# Designing an antibody Fv against a DUF4826 family protein

The target is a DUF4826 family protein from Alphaproteobacteria: MDEDEQKFELWCDHQRQGVVDYLGRQRLAHGEVGEWPAWDVYPHAALWAVESLKRPGFVGWWAISGDDVPNDYVTCGPQRHPREALRDIGNRWLAAAVALLDGRQPEGFTLALPDALPQADLAPLLSLRGGMLLSMADDDDMWREEP

The starting Fv, numbered sequentially along each chain, is: VH: EVQLQQSGPELVKPGASVKMSCKASGYSSTFSAMHWVKQKPGQGLEWIGYIYLDSGYTKYNEKFKGKATLTSDKSSSTAYMELSSLTSEDSAVYYCARYDVDNYWGQGTLVTVSA VL: DIVMTQSPATLSVTPGDRVSLSCRASQSVDLFLHWYRQKSHESPRLLIKYAKIPESGIPSRFSGSGSGSDFTLSINSVEPEDVGVYYCQNIYKLPFTFGSGTKLEIK

This is the structural model for those sequences.
């Protein structure tokens, strides 16, 4: 097995378990988390389809994980696509960054950090990470389907 | 503490190419990108683009597509920028910068394009 | 592209003066704006991040205000070491454009 491919697969296994644990701490009632990410930019970030219990076989939420990003999730939007989820998460993180910079508590607080982070670093992290997610969602080459 | 060390000044002829480097020390393998900025003598700052060292993912200011090429070597924590088809308009100081919870700038690489 | 317009282009002051430097974005950047000072023959140095937060080690005489599209960098008592060019930068959307700069001079 290719050493790089083995590293990626191990990373995915660890990230998936982290998503399951995170969603459990959020007390989200959900079905299966996808075996593989629906989207990734290894090792920075990955998006995971999360099955709805109300509609088995359908994506109810999208969860994000990665080495340098906080865990979060959003309700699956009408397009049912990871590109849409990336925009939703990115926008939420930018809004949270603005709230924190204004000395306010962010609304809809589902975000969880992988490790202890100084409070002063949270808004910069959310700004930079949210901006990167949005720029990737807007990168047509990243989402272009192969013929 | 992160430090960004850039390669030394370059004197090059019109039409040639030049490749410069920016080495990060103390740099963690984080989401942070390495940014590149141009400053012509006595003029303002222009953002060129960024690269993520670990993935090689890049974005460019459209103005610099075809002029600048960003690459990286994650094993040495080094980012590279190559400028092609040099003209006198490319004579400038080129900075690398890290934008994350902290903001760090290299000392700059002077490129002089002279016949 | 978001255009960052700085004014005035040049500001001549006496040490101890209170000064204000303006930066206007062509569309909202919310709070995602940085301020830099560049001394002669040096790299830019971040002064104020996210419109209003001083970077570590920056003297308390520097402050930032504004949001959306209108931003101000204030120096409440200019010192001779503050000579240089001040830039604002959009960090909201690509490309991360800079303003044209305000040159601060001592009379």
């Amino acid at each position: 097995m290719d050493e790089d491919e083995q590293k990626f697969e191990l990373w995915c296994d660890h990230q998936r378990q982290g998503v399951v644990d995170y969603l459990g701490r959020q007390r989200l009632a959900h079905g299966e988390v996808g075996e593989w990410p629906a989207w990734d930019v290894y090792p920075h970030a990955a998006l995971w389809a999360v099955e709805s219990l109300k509609r088995p076989g359908f994506v109810g939420w999208w969860a994000i994980s990665g080495d340098d990003v906080p865990n979060d999730y959003v309700t699956c939007g009408p397009q049912r696509h990871p590109r849409e989820a990336l925009r939703d998460i990115g926008n939420r993180w930018l809004a949270a960054a603005v709230a924190l910079l204004d000395g306010r508590q962010p609304e809809g607080f589902t975000l969880a950090l992988p490790d202890a982070l100084p409070q002063a670093d949270l808004a910069p992290l959310l700004s930079l990470r949210g901006g990167m997610l949005l720029s990737m969602a807007d990168d047509d080459d990243m989402w272009r389907e192969e013929p | 503490e992160v430090q960004l060390q850039q390669s030394g000044p370059e004197l090059v002829k019109p039409g040639a190419s030049v490749k410069m480097s920016c080495k990060a020390s103390g740099y963690s393998s984080t989401f942070s990108a390495m940014h590149w900025v141009k400053q012509k003598p006595g003029q303002g700052l222009e953002w060129i683009g960024y690269i993520y060292l670990d993935s090689g993912y890049t974005k460019y200011n459209e103005k610099f597509k075809g002029k600048a090429t960003l690459t990286s070597d994650k094993s040495s924590s080094t980012a590279y920028m190559e400028l092609s088809s040099l003209t006198s308009e490319d004579s400038a100081v080129y900075y690398c910068a890290r934008y994350d919870v902290d903001n760090y700038w290299g000392q700059g690489t002077l490129v002089t394009v002279s016949a | 592209d978001i255009v960052m317009t700085q004014s005035p282009a040049t500001l001549s002051v006496t040490p101890g003066d209170r000064v204000s430097l303006s930066c206007r974005a062509s569309q909202s950047v919310d709070l995602f704006l940085h301020w830099y000072r560049q001394k002669s023959h040096e790299s830019p140095r971040l002064l104020i991040k996210y419109a209003k937060i001083p970077e570590s080690g920056i003297p308390s005489r520097f402050s930032g205000s504004g949001s959306g599209s209108d931003f101000t960098l204030s120096i409440n008592s200019v010192e001779p070491e503050d000579v240089g060019v001040y830039y604002c930068q959009n960090i909201y959307k690509l490309p991360f454009t800079f303003g044209s700069g305000t040159k601060l001079e001592i009379k």

All structures and outcomes here are computed predictions rather than measurements.

## VH Y to L at position 50

The first variant replaces Y with L at VH position 50, where the tyrosine hydrogen-bonds to target S135. Carrying this replacement, the binder is predicted to bind better than the starting design. L50 makes no lasting target contact, so the contacts do not explain the gain, although the hydrogen bond appears dispensable. L50 is carried forward.

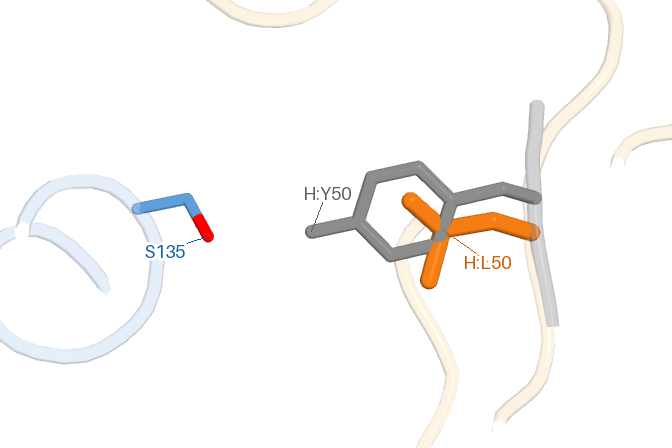
VH Y to L at position 50 beside target S135, with the old side chain gray, the new one orange and target residues blue. In every panel, a dashed line is a polar contact in that particular model; a bond that most other predictions lack is treated as absent in the text.

## VH F to T at position 31

VH F31, here replaced by T, rests against target D68 and hydrogen-bonds to it through its own backbone. Following the replacement, predicted binding is essentially unaltered. T31 only grazes target R129, which suggests that the D68 contacts contribute little in this pose. F31 stays.

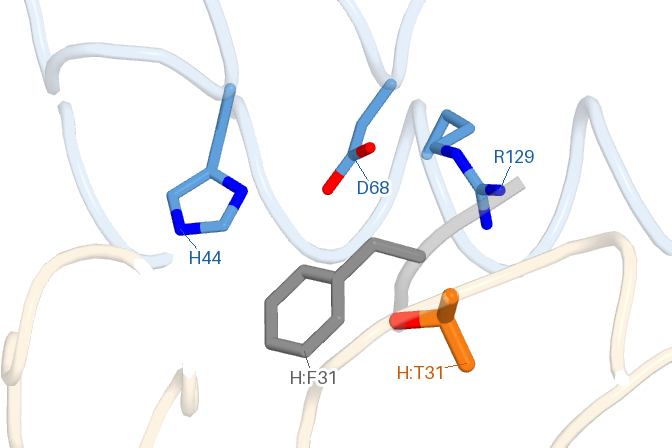
VH F to T at position 31, with target H44, D68 and R129.

## VH D to F at position 100, VL K to R at position 52

Both original residues form salt bridges, VH D100 with target R129 and VL K52 with target D102. Introducing F and R, respectively, greatly decreases predicted affinity relative to the best design so far. No reliable pose emerges. Arginine keeps its position positive whereas phenylalanine removes a charge, making the VH replacement the likelier cause, though neither is tested alone. Both are dropped.

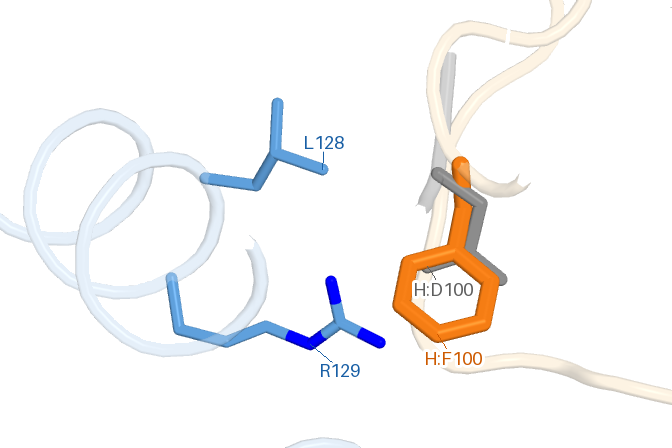
VH D to F at position 100, overlaid on the earlier design's pose, with target L128 and R129.

## VH D to F at position 100, VL Y to F at position 92

Here D to F at VH position 100 accompanies Y to F at VL position 92, whose tyrosine only brushes target L94. Predicted binding after these replacements is much weaker, again without a dependable pose. The shared replacement suggests that this design relies on the salt bridge from VH D100 to target R129. Neither change is kept.

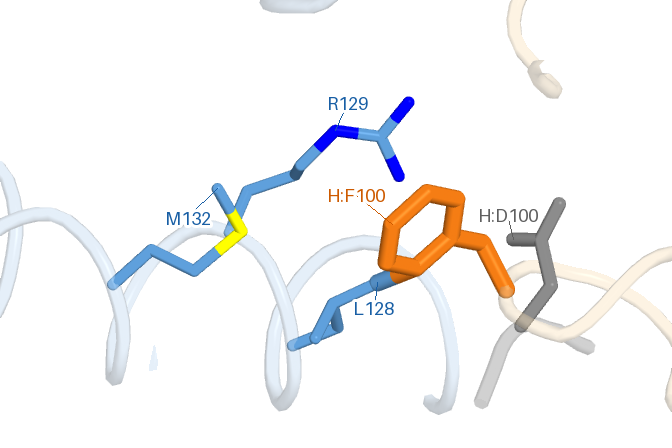
VH D to F at position 100, with target L128, R129 and M132.

## VH D to E at position 100, VL F to G at position 32

D to E lengthens the VH side chain that pairs with target R129. F to G removes a VL ring lying against target L94, A97, V98 and S127. Carrying both, the binder is greatly impaired in predicted binding and cannot be placed with confidence. Glycine would leave a largely hydrophobic helical patch uncovered, but the longer acid may also fit poorly. The variant is discarded.

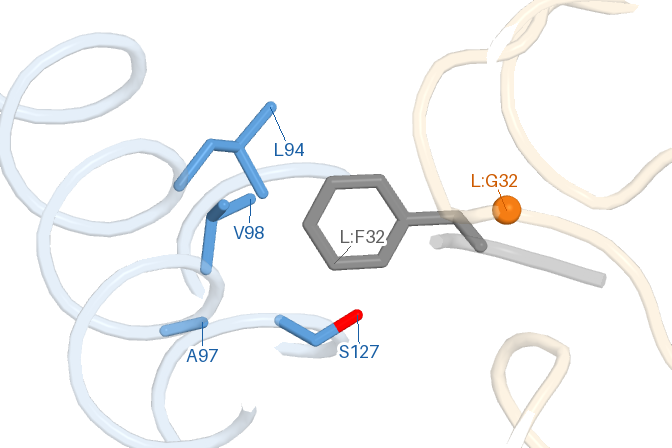
VL F to G at position 32, overlaid on the earlier design's pose, with target L94, A97, V98 and S127.

## VH S to T at position 55, VL L to Y at position 94

VH S55, which hydrogen-bonds to target H44, becomes T, and VL L94, which touches target S135, becomes Y. Following these replacements, predicted binding is reduced. The pose shifts: VH T55 bonds to target D68, and VL Y94 reaches target M132 as well as S135. VH Y52 gains a hydrogen bond to target R129 but leaves H44, and the VH D100 salt bridge breaks. Such losses may outweigh the gains. Neither replacement is retained.

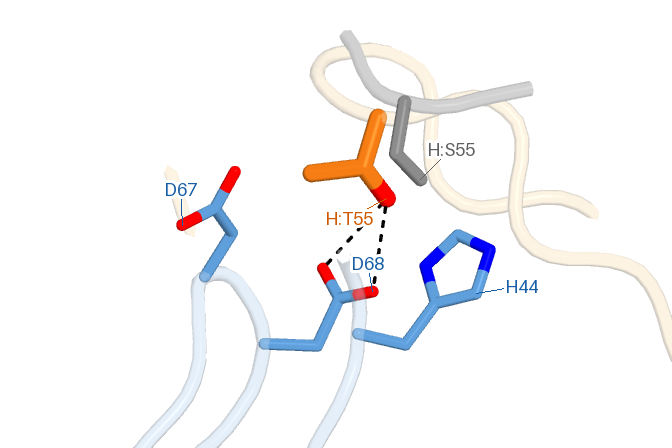
VH S to T at position 55, with the old binder overlaid on the new pose and target H44, D67 and D68 shown.

## VH A to T at position 33, VH Y to F at position 52

VH A33, with no steady target contact, becomes T, while VH Y52, lying against target H44 and M132, becomes F. Introducing the pair increases predicted affinity. In a shifted pose, T33 meets target L128, and F52 adds target D68 to the ring's contacts. VH F31 reaches target V69, VH Y57 settles against target H44, and VH S55 switches its hydrogen bond from H44 to D68. VL D30 and L31 loosen their hold. Fuller VH packing plausibly explains the gain, though the credit cannot be divided. Both replacements join the best design so far.

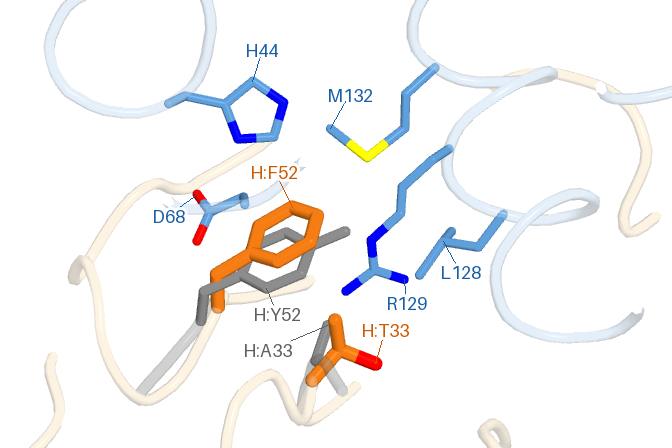
VH Y to F at position 52 and A to T at position 33, with the old binder overlaid on the new pose and target H44, D68, L128, R129 and M132 shown.

## VH F to Y at position 31 and Y to K at 57, VL L to F at position 31 and F to R at 32

VH F31 now contacts target D67, D68, V69, L117, L125 and R129, and VH Y57 covers target V41, H44 and M132. VL L31 skims target V98 and D102, while VL F32 occupies its helical patch. Predicted binding after their replacement by Y, K, F and R, respectively, is much weaker. No trustworthy pose is found. Putting charges where two rings cover largely nonpolar surfaces is a plausible cause, but four simultaneous changes prevent a firm assignment. None is kept.

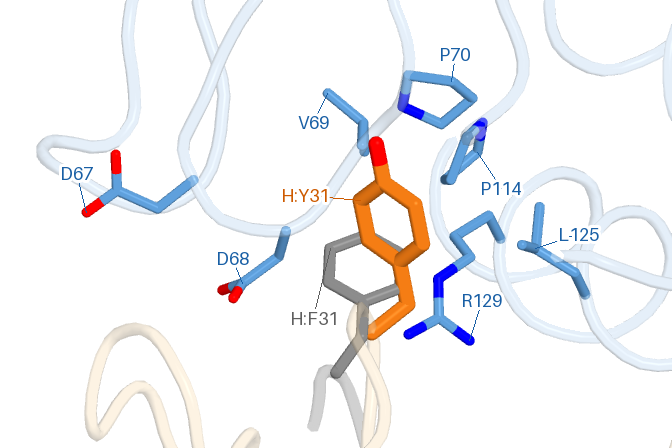
VH F to Y at position 31, with target D67, D68, V69, P70, P114, L125 and R129.

## VH S to F at position 29, T to V at 30 and F to Y at 31, VL Y to V at position 92

VH S29 has no steady target contact, T30 grazes target A116 and P118, and F31 packs broadly around target D68 and V69. VL Y92 touches target L94 and L134. Carrying F, V, Y and V at these respective positions, the binder is improved in predicted binding.

VH Y31 lies against target D68, V69, P114 and L125, keeps a backbone hydrogen bond to R129, and adds a bond to the V69 backbone. VH F29 and V30 make no lasting contact. VL V92 retains only target L94, and VL K93 loses its salt bridge with target D138. The added hydrogen bond, which a tyrosine hydroxyl makes possible, is an attractive explanation but is not isolated. All four replacements are carried forward.

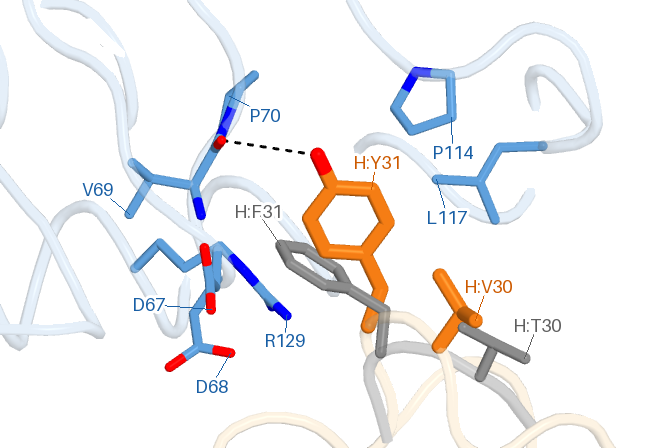
VH F to Y at position 31 and T to V at position 30, with target D67, D68, V69, P70, P114, L117 and R129.

## VH Y to R at position 57

This variant replaces only the VH ring covering target V41, H44 and M132. Following Y to R at position 57, predicted binding is sharply reduced. R57 still reaches V41 and H44 but loses M132. VH F52 also loses target L128, and VH D54 comes close to the like-charged target D68. A flexible, charged side chain appears a poor substitute for a flat ring on this surface. Y57 stays.

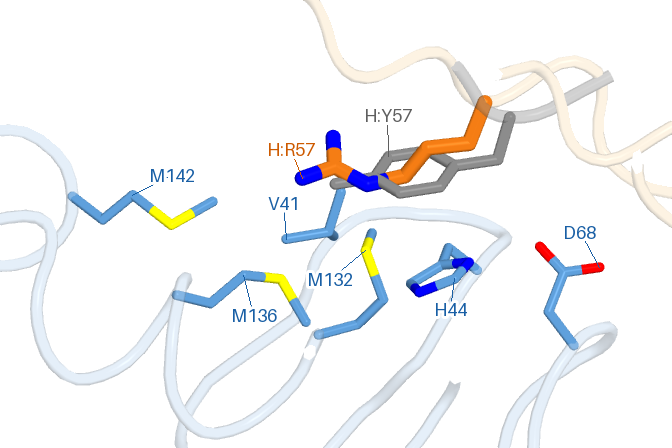
VH Y to R at position 57, with target V41, H44, D68, M132, M136 and M142.

## VH L to G at position 50, VH D to F at position 100

VH L50 now grazes target L128 and M132, while VH D100, no longer in a salt bridge, only brushes target P124. Introducing G and F, respectively, decreases predicted affinity. F100 packs against target L128, but G50 makes no steady contact, VH Y31 loses its bond to target V69, and VH D54 approaches target D68. The earlier salt bridge cannot explain this decline; disturbed packing from either replacement might. Both are dropped.

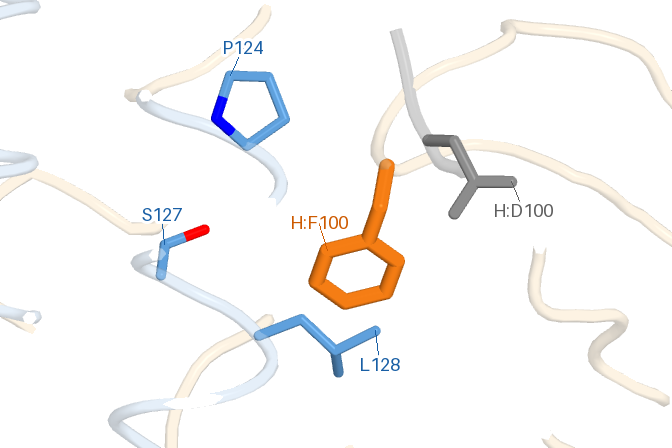
VH D to F at position 100, with target P124, S127 and L128.

## VH F to I at position 52, VH Y to I at position 57

VH F52 contacts target H44, D68, L128 and M132, and VH Y57 contacts target V41, H44 and M132. Predicted binding after replacing both with I is much weaker. I52 keeps only D68 and M132, I57 keeps only H44, and the bond from VH Y31 to target V69 disappears. Hydrophobicity alone seems insufficient, as branched side chains cover less of this surface than rings. Both rings stay.

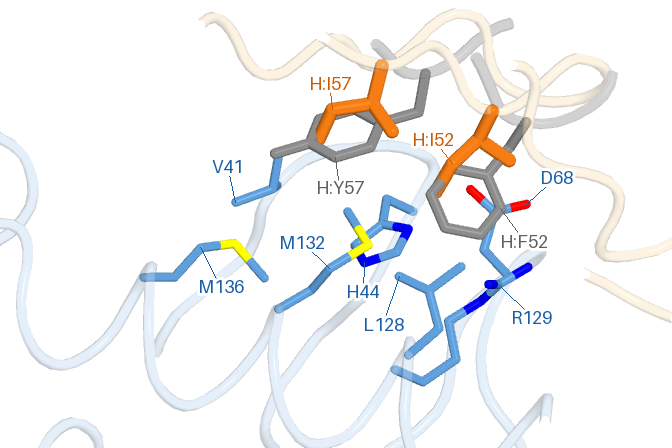
VH F to I at position 52 and Y to I at position 57, with target V41, H44, D68, L128, R129, M132 and M136.

## VH S to A at position 55, VL L to K at position 31, F to S at 32 and F to P at 96

VH S55 hydrogen-bonds to target D68. In VL, L31 skims target V98, L101 and D102, F32 covers the patch around target A97, and F96 rests on target L128. Carrying A, K, S and P at these respective positions, the binder is severely impaired in predicted binding. No credible pose remains. Removing two rings and a hydrogen bond probably costs too much, though their shares are unknown. The variant is set aside.

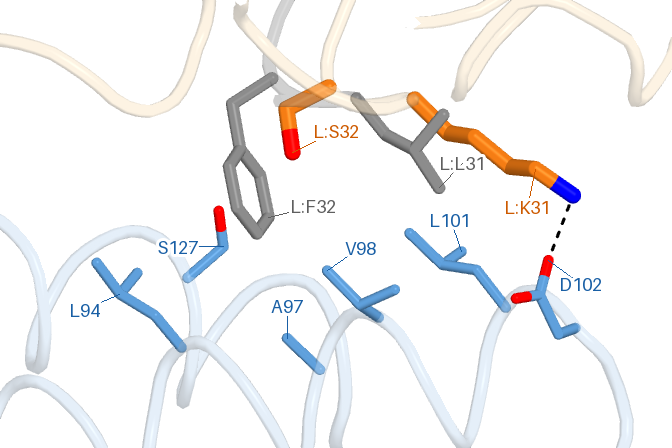
VL F to S at position 32 and L to K at position 31, overlaid on the earlier design's pose, with target L94, A97, V98, L101, D102 and S127.

## VH Y to F at position 31, T to S at 33 and V to G at 101, VL V to Y at position 92

VH Y31 bonds to the target V69 backbone, T33 lightly touches target L128, and V101 packs against target D121. VL V92 contacts target L94. Following their replacement by F, S, G and Y, respectively, predicted binding is reduced. VH F31 loses V69, S33 still grazes L128, and G101 scarcely reaches the target. VL Y92 regains target L134, and VL K93 recovers its salt bridge, apparently without compensating. The result is consistent with a useful hydroxyl at VH position 31, but lost packing at position 101 could also matter. None is adopted.

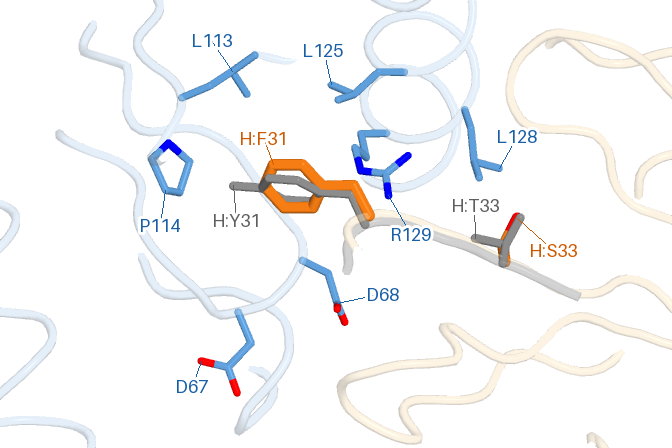
VH Y to F at position 31 and T to S at position 33, with target D67, D68, L113, P114, L125, L128 and R129.

## VH F to L at position 52

Here L alone replaces VH F52, the ring touching target H44, D68, L128 and M132. Introducing it decreases predicted affinity. L52 retains D68 and M132 and picks up R129, but loses H44 and L128, while VH Y31 again loses its bond to target V69. The ring probably both spans this site and helps seat the neighboring loop. F52 stays.

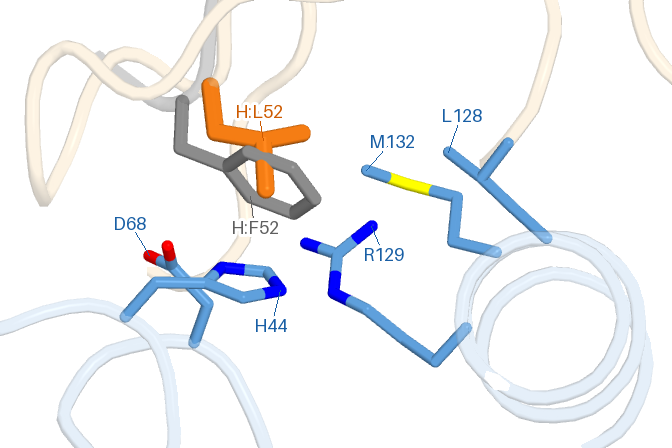
VH F to L at position 52, with target H44, D68, L128, R129 and M132.

## The final design and what the target wants

The best design overall carries VH F29, V30, Y31, T33, L50 and F52, together with VL V92. It has a confidently modelled interface and is predicted to bind far better than the starting Fv.

Its sequence is: VH: EVQLQQSGPELVKPGASVKMSCKASGYSFVYSTMHWVKQKPGQGLEWIGLIFLDSGYTKYNEKFKGKATLTSDKSSSTAYMELSSLTSEDSAVYYCARYDVDNYWGQGTLVTVSA VL: DIVMTQSPATLSVTPGDRVSLSCRASQSVDLFLHWYRQKSHESPRLLIKYAKIPESGIPSRFSGSGSGSDFTLSINSVEPEDVGVYYCQNIVKLPFTFGSGTKLEIK

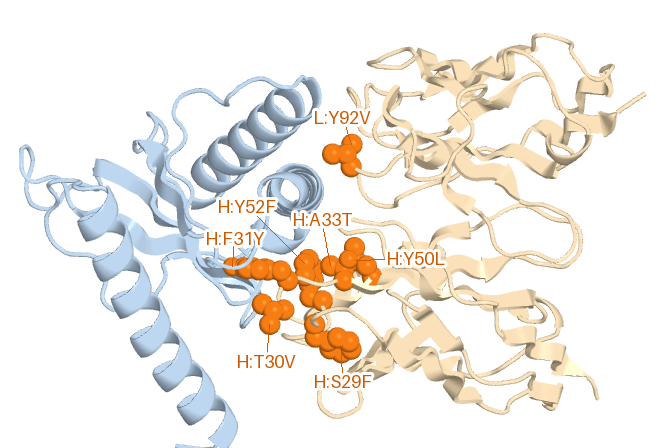
The whole final complex, with the target pale blue, the binder pale orange and side chains that differ from the start as orange spheres.

The predictions favor an interface built on aromatic rings. The clearest evidence, from single replacements, supports F at VH position 52 and Y at VH position 57, which together cover target V41, H44, D68, L128 and M132. Combined replacements also point to Y at VH position 31, bonding to the target V69 backbone, and to F at VL position 32, covering target L94, A97, V98 and S127.

Supporting packing comes from VL F96 on target L128, VL Y50 on target L101 and P124, and VH V101 on target D121. At the target's acidic residues, the favored design keeps a small hydrogen-bond donor, VH S55, beside D68 and a positive side chain, VL K52, beside D102. These supporting roles are not tested individually.

The predictions argue against exchanging the rings at VH positions 52 and 57 or VL position 32 for aliphatic, very small or charged side chains. They also caution against F at VH position 100 and poses that bring VH D54 close to target D68, although neither effect is isolated.